Scientist: This site on a DUF3263 domain-containing protein from an Acidimicrobiaceae bacterium mixes greasy tryptophans with a helix rich in arginines. How does a nanobody cover the one while accommodating the other?

The target is: MGRLTGHTRCVALSKMEMSLIEFERTWWADDQPKDSAIADQFSLTTAEYYEQLHALIDSDEALEHDPLVVRRLRRMRDRRRRERFGEIADSSGS

The starting nanobody is: DVQLVESGGGLVQAGGSLGLSCAASGTLSEDYAMGWYRQAPGKQREMVATSLSDGTIFYADSAKGRFTISRDNAKNTVYLQMNSLKPEDTAVYYCNYKDLISLESYKSYWGQGTQVTVSS

Predicted starting complex, target first:
Amino acid sequence: MGRLTGHTRCVALSKMEMSLIEFERTWWADDQPKDSAIADQFSLTTAEYYEQLHALIDSDEALEHDPLVVRRLRRMRDRRRRERFGEIADSSGS
Amino acid sequence: DVQLVESGGGLVQAGGSLGLSCAASGTLSEDYAMGWYRQAPGKQREMVATSLSDGTIFYADSAKGRFTISRDNAKNTVYLQMNSLKPEDTAVYYCNYKDLISLESYKSYWGQGTQVTVSS
Repeated sequence: MGRLTGHTRCVALSKMEMSLIEFERTWWADDQPKDSAIADQFSLTTAEYYEQLHALIDSDEALEHDPLVVRRLRRMRDRRRRERFGEIADSSGS
Repeated sequence: DVQLVESGGGLVQAGGSLGLSCAASGTLSEDYAMGWYRQAPGKQREMVATSLSDGTIFYADSAKGRFTISRDNAKNTVYLQMNSLKPEDTAVYYCNYKDLISLESYKSYWGQGTQVTVSS
């Protein structure tokens, strides 16, 4: 099972995956709203985009490709998760 | 809310140097971009140099080797040192702040702009 999926594509980032990282590196430089830029460039909904992005930034291949962007994206995702989870678990967070 | 206060600018001879500063006040995001854009007459506004809160720095090709962006984190201030100025650097320079954490909408704040004029 893992041979059919993992070995065929696990070593290299796809063209789409590299484009996601490049977009995250530079999206802030334009005056276009991020949601609009995502739809224009990738033809994805915002939800689809972030599902793919969050899976991508957990990979070793993405980290090797652009360590600074991937580490920044991991910090942002992890910080948001901790804040949301901490609010839900109020009694344990005191 | 973020407010930006720019200073610097003016008239300088080609080959000269000029410094700009921009102080941000208000509630700043944990991950933000802050830097300088410029707009010359008849041209689109373009990024010149940007510093991210994590220490990453970007320069436009036209600025590399001549301009230096730096930050004072205690004052939430960015500085642009412009050396070896050319007449084509003549433009209105705008300080910009972008919140990089927001998932809902693009939030960008602009200074009022300061004129830089480079005479030949």

Colleague: Rings favor nonpolar cover, while arginines offer both a charged tip and a stem to lie against. The structures and outcomes here are all computed, with no measured affinities behind them. Numbering runs sequentially along each chain, without an antibody scheme.

Scientist: The first trial pairs L52Y in CDR2 with K98M in CDR3. Both old residues rest on the target's Trp28, and Lys98 also hydrogen-bonds to its backbone. True or false: predicted binding weakens.

Colleague: True. No reliable pose emerges. Added bulk or the loss of lysine's hydrogen-bond donor could be responsible.

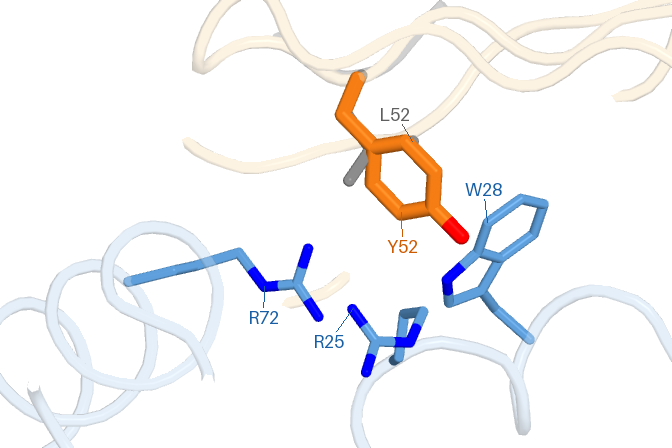
L52Y laid onto the earlier pose near target Arg25, Trp28 and Arg72, with the old side chain gray, the new one orange and target residues blue. Here and below, any dashes link polar atoms that lie close in one sampled model; only those that persist from model to model count as bonds in the text.

Scientist: L52W and K98Y put rings at those same positions beside target Trp28. Does the modelled complex tighten or loosen?

Colleague: It loosens, again with an uncertain pose. Two large rings may crowd the tryptophan.

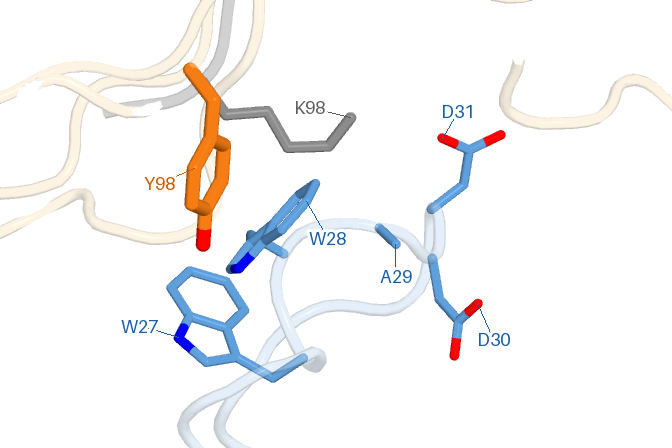
K98Y laid onto the earlier pose, with target Trp27, Trp28, Ala29, Asp30 and Asp31.

Scientist: What's the predicted verdict on F58V with K98N? Phe58, in CDR2, lies against target Arg25 and Trp28, and Lys98 has its backbone bond.

Colleague: Unfavorable: weaker binding, with no dependable pose. Both side chains shrink, perhaps leaving Trp28 less covered.

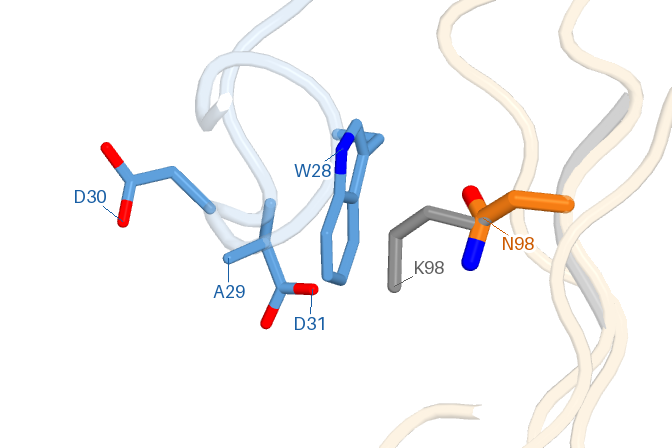
K98N laid onto the earlier pose, with target Trp28, Ala29, Asp30 and Asp31.

Scientist: Is L52Q alone, replacing the leucine against target Trp28, a predicted upgrade or downgrade?

Colleague: An upgrade, and it becomes the best design so far. Gln52 still touches Trp28, but the pose shifts: binder Phe58 gains target Thr26 and Ala29, while binder Leu103 leaves target Tyr50. A flexible, polar side chain may suit this spot near target Arg72.

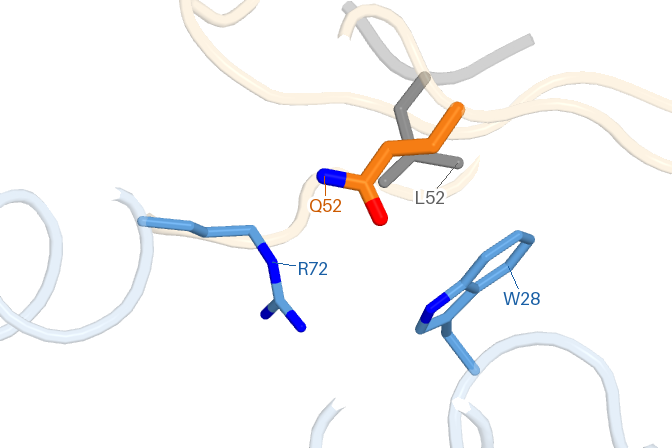
L52Q with target Trp28 and Arg72.

Scientist: Next come D54E and S105G. Asp54, in CDR2, touches target Leu68, and Ser105, in CDR3, grazes target Trp27 and Arg80. True or false: this variant is predicted to bind less tightly than the best design so far.

Colleague: False; binding is roughly equal, so neither is kept. Glu54 retains Leu68 and forms a salt bridge with target Arg75, while Gly105 makes no lasting contact. An exposed salt bridge may gain little over contact with water.

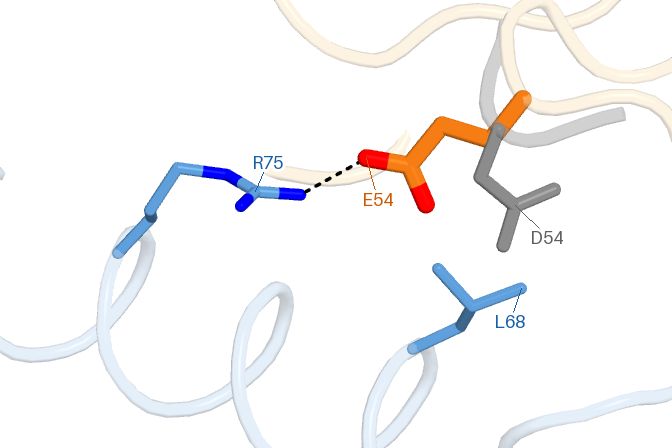
D54E with target Leu68 and Arg75.

Scientist: Which way does predicted affinity move with T56L and I101W? Thr56, in CDR2, brushes target Trp28, and Ile101, in CDR3, sits against target Met76 and Arg79.

Colleague: Downward, and the pose is unresolved. Both replacements are larger, and either might be hard to fit.

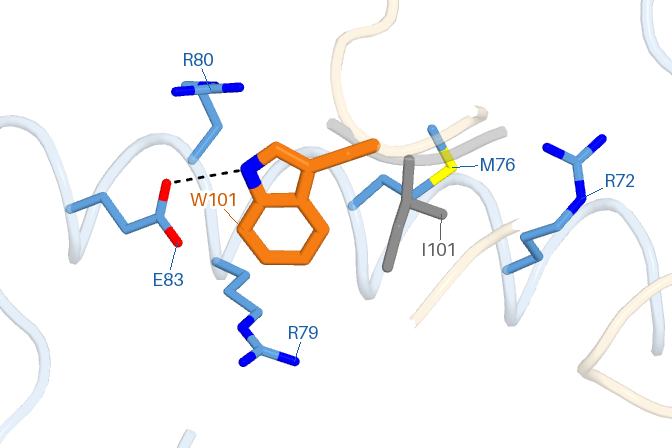
I101W with target Arg72, Met76, Arg79, Arg80 and Glu83.

Scientist: Take D54G with F58R. Asp54 meets target Leu68, and Phe58 spans target Arg25, Thr26, Trp28 and Ala29. True or false: modelled binding weakens.

Colleague: True, by a lot, and no trustworthy pose results. Losing a ring and an acid while adding positive charge plausibly suits an arginine-rich site poorly, though the mutations aren't separated.

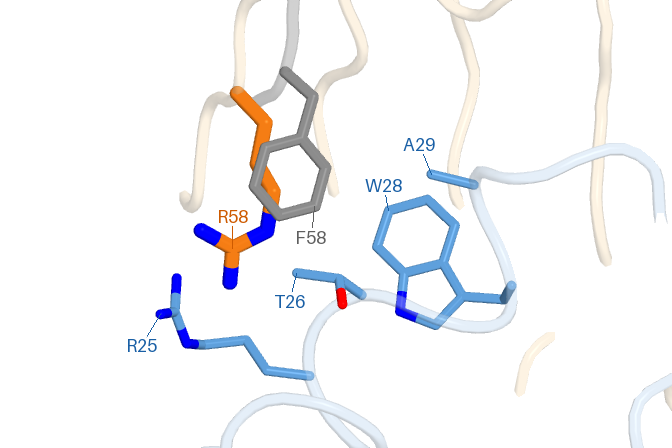
F58R with target Arg25, Thr26, Trp28 and Ala29.

Scientist: T56S trims a methyl group from the threonine that skims target Trp28. Does the modelled complex tighten or loosen?

Colleague: It loosens, and the pose becomes uncertain. So faint a contact doesn't explain that result.

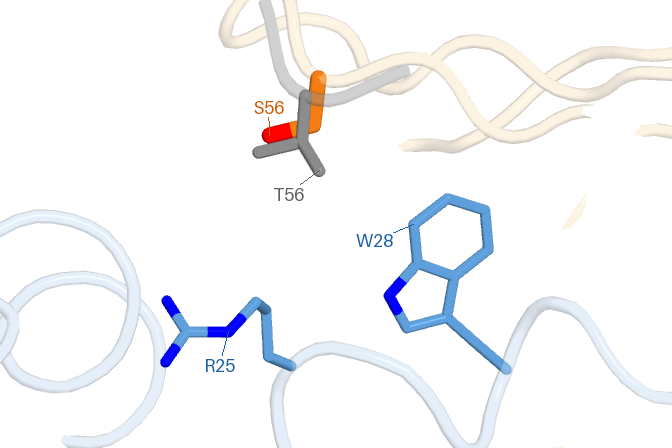
T56S with target Arg25 and Trp28.

Scientist: What's the predicted verdict on A33G with L100F? Ala33, in CDR1, touches target Trp28, and Leu100, in CDR3, touches target Trp28 and Arg72.

Colleague: Favorable: much stronger binding, and both carry forward. Gly33 loses its contact. Phe100 keeps leucine's partners, adds target Met76 and hydrogen-bonds through its backbone to target Arg79. That arginine also gains a salt bridge from binder Asp31 and a backbone bond from binder Ile101. The ring probably fills the space between the tryptophan and the arginine-rich helix, though this pair alone can't assign credit.

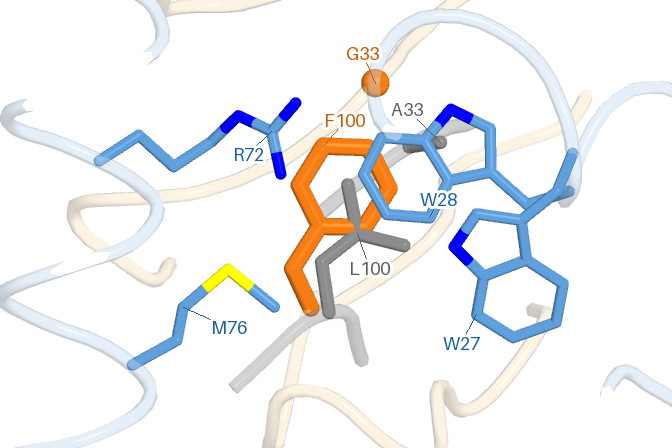
L100F and A33G with target Trp27, Trp28, Arg72 and Met76.

Scientist: Is D54E with L103F a predicted upgrade or downgrade? Asp54 now touches target Leu68 and pairs with target Arg72. Leu103, in CDR3, nestles among target Leu53, His54, Leu73 and Arg77.

Colleague: A large downgrade. Glu54 adds a salt bridge to target Arg75, and Phe103 spreads onto target Tyr50, Ile57 and Met76. But the binder loses hydrogen bonds from Gln52 to target Trp28 and from Ile101 to target Arg79, plus Glu104's salt bridge with target Arg80. The bigger ring may fit only by displacing its loop.

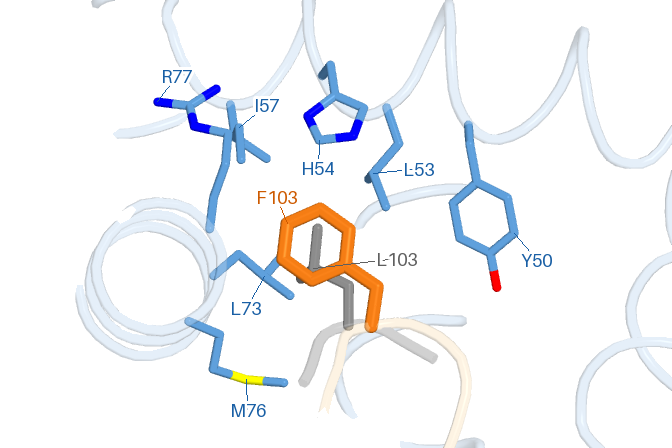
L103F with target Tyr50, Leu53, His54, Ile57, Leu73, Met76 and Arg77.

Scientist: F100L alone removes the ring lying against target Trp28, Arg72 and Met76. True or false: predicted binding is less tight than for the best design so far.

Colleague: True, far less tight, with no convincing pose. Since Gly33 remains, this isolates phenylalanine's contribution. Leucine is probably too small for the space.

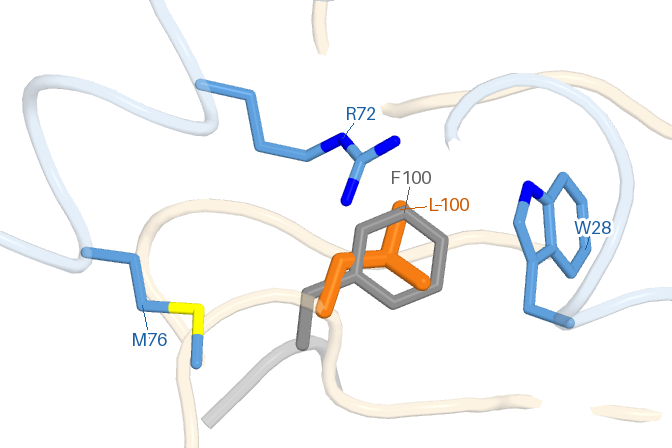
F100L with target Trp28, Arg72 and Met76.

Scientist: Where does predicted affinity go with E30W and F100Y? The binder's Glu30, in CDR1, pairs with target Arg75, and Phe100 sits as before.

Colleague: Sharply downward. Trp30 finds no steady partner. Tyr100 touches target Trp27, Trp28 and Met76 but loses Arg72 and the backbone bond to Arg79, and binder Asp31 loses its Arg79 salt bridge. Either the missing acid or the added hydroxyl could be to blame.

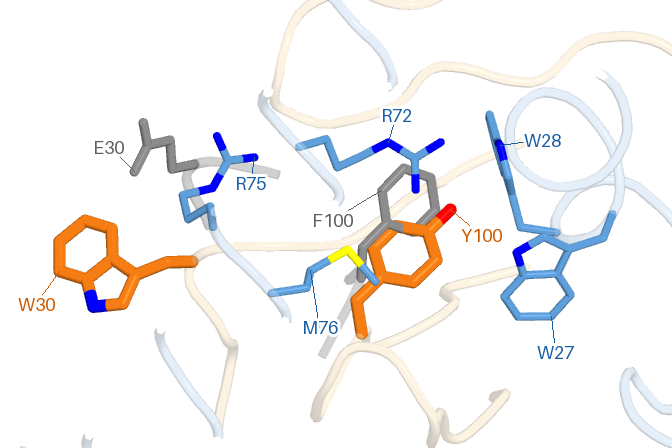
F100Y and E30W with target Trp27, Trp28, Arg72, Arg75 and Met76.

Scientist: Now D54E joins F100L, changing two residues that both contact target Arg72. True or false: the computed binding gets weaker.

Colleague: True, much weaker. The pose shifts, and Glu54 pairs with target Arg75 instead. Leu100 keeps target Trp28 and Arg72 but misses Met76, and the binder's Asp31 and backbone lose their bonds to target Arg79. The longer acid apparently can't compensate for the ring.

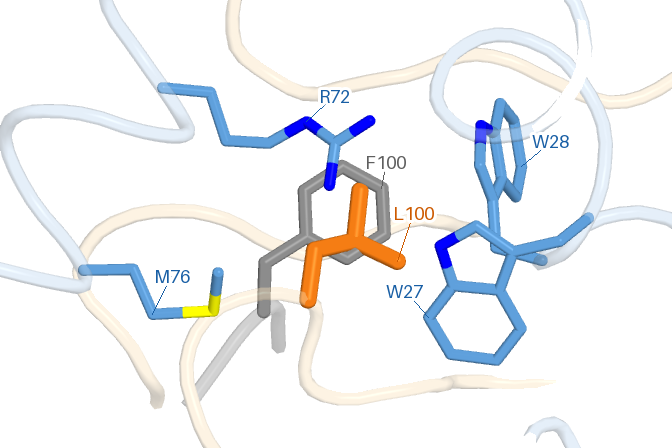
F100L with target Trp27, Trp28, Arg72 and Met76.

Scientist: Do T56V and K98L tighten or loosen the modelled complex? Thr56 has no steady contact here, and Lys98 still lies on target Trp28 and bonds to its backbone.

Colleague: Neither; it is about the same, and they aren't kept. Val56 stays clear of the target, while Leu98 touches target Trp27 and Trp28 without the hydrogen bond. Nonpolar contact may substitute for that bond, so lysine doesn't look essential in this design.

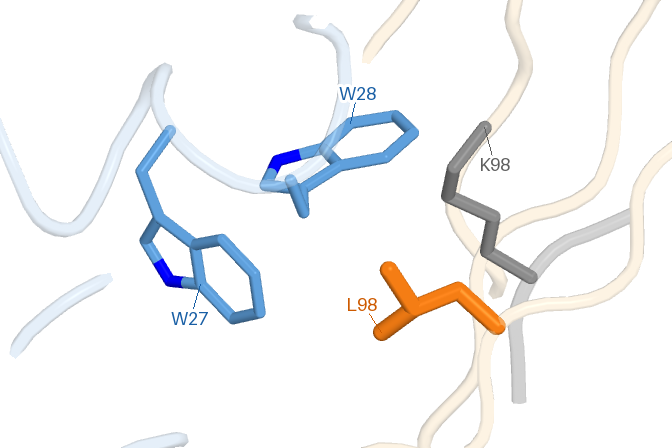
K98L with target Trp27 and Trp28.

Scientist: What's the predicted verdict on G33A with I101L? Gly33 makes no regular contact, and Ile101 bonds to target Arg79 through its backbone.

Colleague: Favorable: stronger binding, making this the best design so far. Ala33 again touches target Trp28, Leu101 keeps the backbone bond, and binder Gln52 switches its hydrogen bond from Trp28 to target Arg72. The restored methyl may fill a small gap, or leucine may suit the loop better.

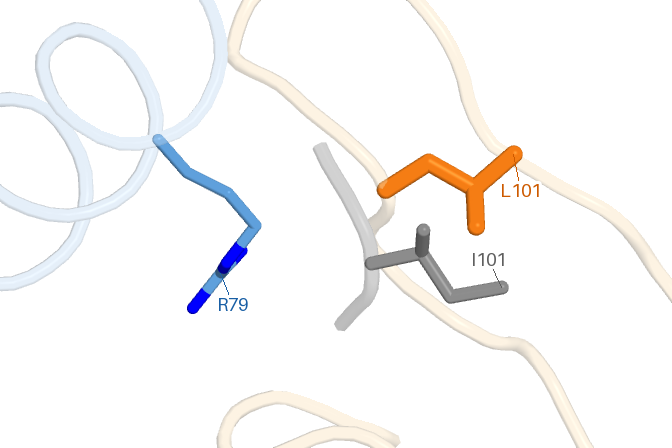
I101L with target Arg79.

Scientist: Is F100L with K107V a predicted upgrade or downgrade? Phe100 now contacts target Trp27, Trp28, Arg72, Met76 and Arg79, while Lys107, in CDR3, has no steady partner.

Colleague: A large downgrade. Leu100 retains only Trp28 and Arg72, and Val107 stays off the target. Binder Leu101 picks up target Arg75 and Met76, but the binder's Asp31 and Gln52 lose their bonds to target arginines. The ring seems to matter with Ala33 present too.

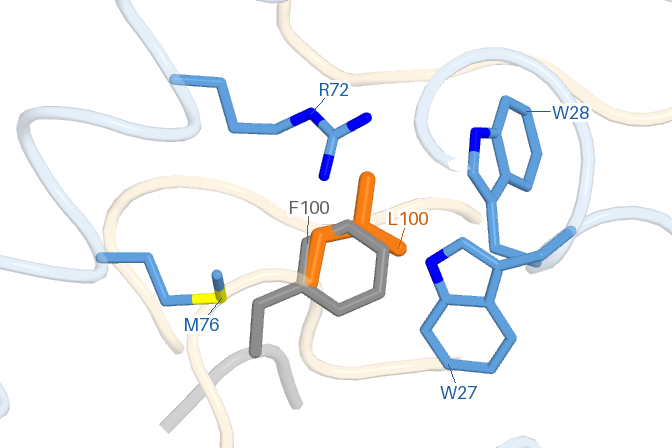
F100L with target Trp27, Trp28, Arg72 and Met76.

Scientist: Consider L103I. Leu103 sits among target Leu53, His54, Ile57, Leu73 and Arg77, with a backbone-to-backbone hydrogen bond to target Met76. True or false: the variant is predicted to bind less tightly.

Colleague: True, far less tightly. The pose shifts, Ile103 only grazes target Arg80, and binder Phe100 loses its bond to target Arg79. Isoleucine branches closer to the backbone, which may make it harder to seat in that pocket.

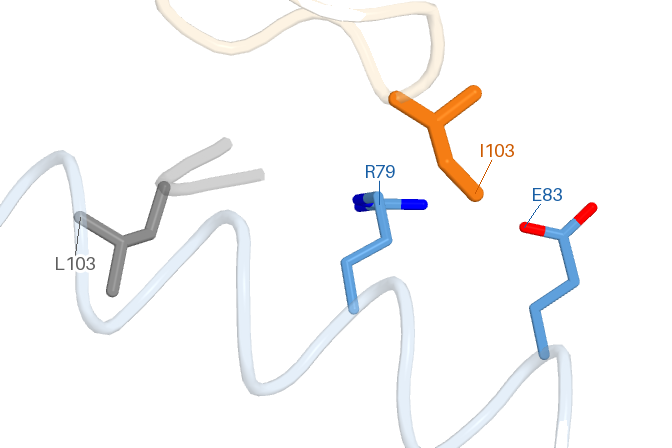
L103I, with the old binder laid onto the new pose, near target Arg79 and Glu83.

Scientist: Which way does predicted affinity move when L103I comes with K107V, changing both the pocket leucine and the unengaged lysine?

Colleague: It stays about level, so neither is kept. Ile103 now lies against target Tyr50, His54, Leu73, Met76 and Arg77, so isoleucine can fit. Val107 has no steady target contact, leaving its apparent rescue unexplained by the contacts.

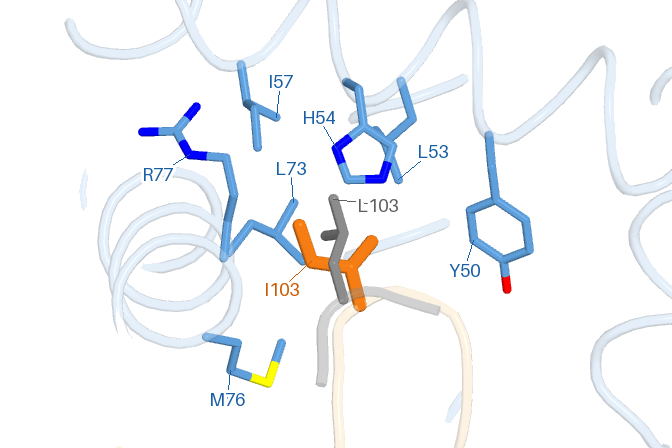
L103I with target Tyr50, His54, Leu73, Met76 and Arg77.

Scientist: And L103I with S105P, changing that pocket leucine and a serine with no lasting contact? True or false: predicted binding weakens.

Colleague: True, greatly. The pose shifts, Ile103 merely brushes target Arg80 and Glu83, and Pro105 finds no steady partner. Binder Asp31 also loses its salt bridge to target Arg79. This resembles L103I alone, so proline needn't be the cause.

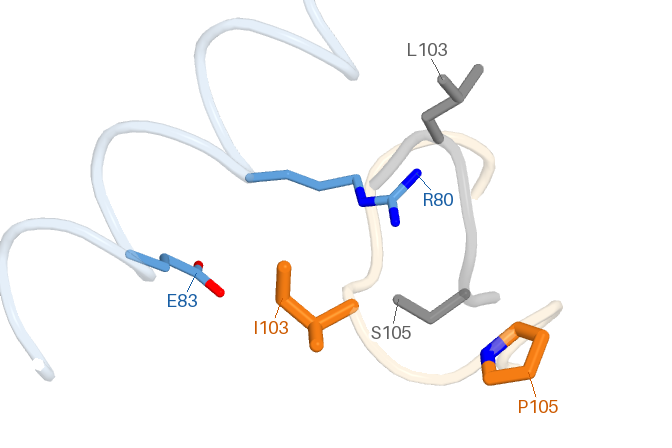
L103I and S105P, with the old binder laid onto the new pose, near target Arg80 and Glu83.

Scientist: Which design comes out best overall?

Colleague: The one carrying L52Q, L100F and I101L, with Ala33 restored. It is predicted to bind far better than the start, and its modelled interface is confident.

Its sequence is: DVQLVESGGGLVQAGGSLGLSCAASGTLSEDYAMGWYRQAPGKQREMVATSQSDGTIFYADSAKGRFTISRDNAKNTVYLQMNSLKPEDTAVYYCNYKDFLSLESYKSYWGQGTQVTVSS

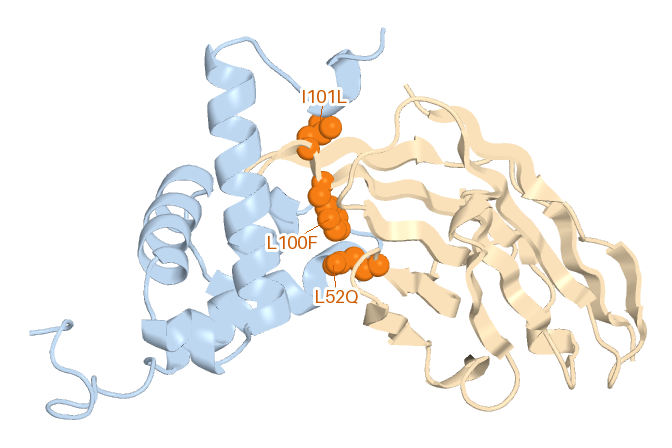
The whole final complex, with the target pale blue, the binder pale orange and side chains that differ from the start as orange spheres.

Scientist: So what does this target want from a binder?

Colleague: The predictions favor surrounding target Trp28 with the binder's Ala33, Thr50, Gln52, Phe58, Lys98 and Phe100. The clearest preference is phenylalanine at binder position 100, linking the target's tryptophans to its Arg72 and Met76. Position 52 favors glutamine over leucine, and position 98 can take lysine or, alongside Val56, leucine. Leucine at 103 is the most dependable fit for the pocket around target Leu53, Ile57 and Leu73.

Around that core, the favored design matches charges. The binder's Glu30 and Asp31 meet target Arg75, its Asp31 and the backbone at 100 and 101 hold target Arg79, and its framework Arg45 pairs with the target's own Asp31.

The predictions argue against leucine at 100, serine at 56 and isoleucine at 103 on its own. From paired mutations, and so less certainly, they also discourage large rings at 30, 52, 98, 101 and 103, tyrosine at 100, and replacing Phe58. An added contact is no guarantee of a predicted gain, especially when the bonds to target Arg79 are lost.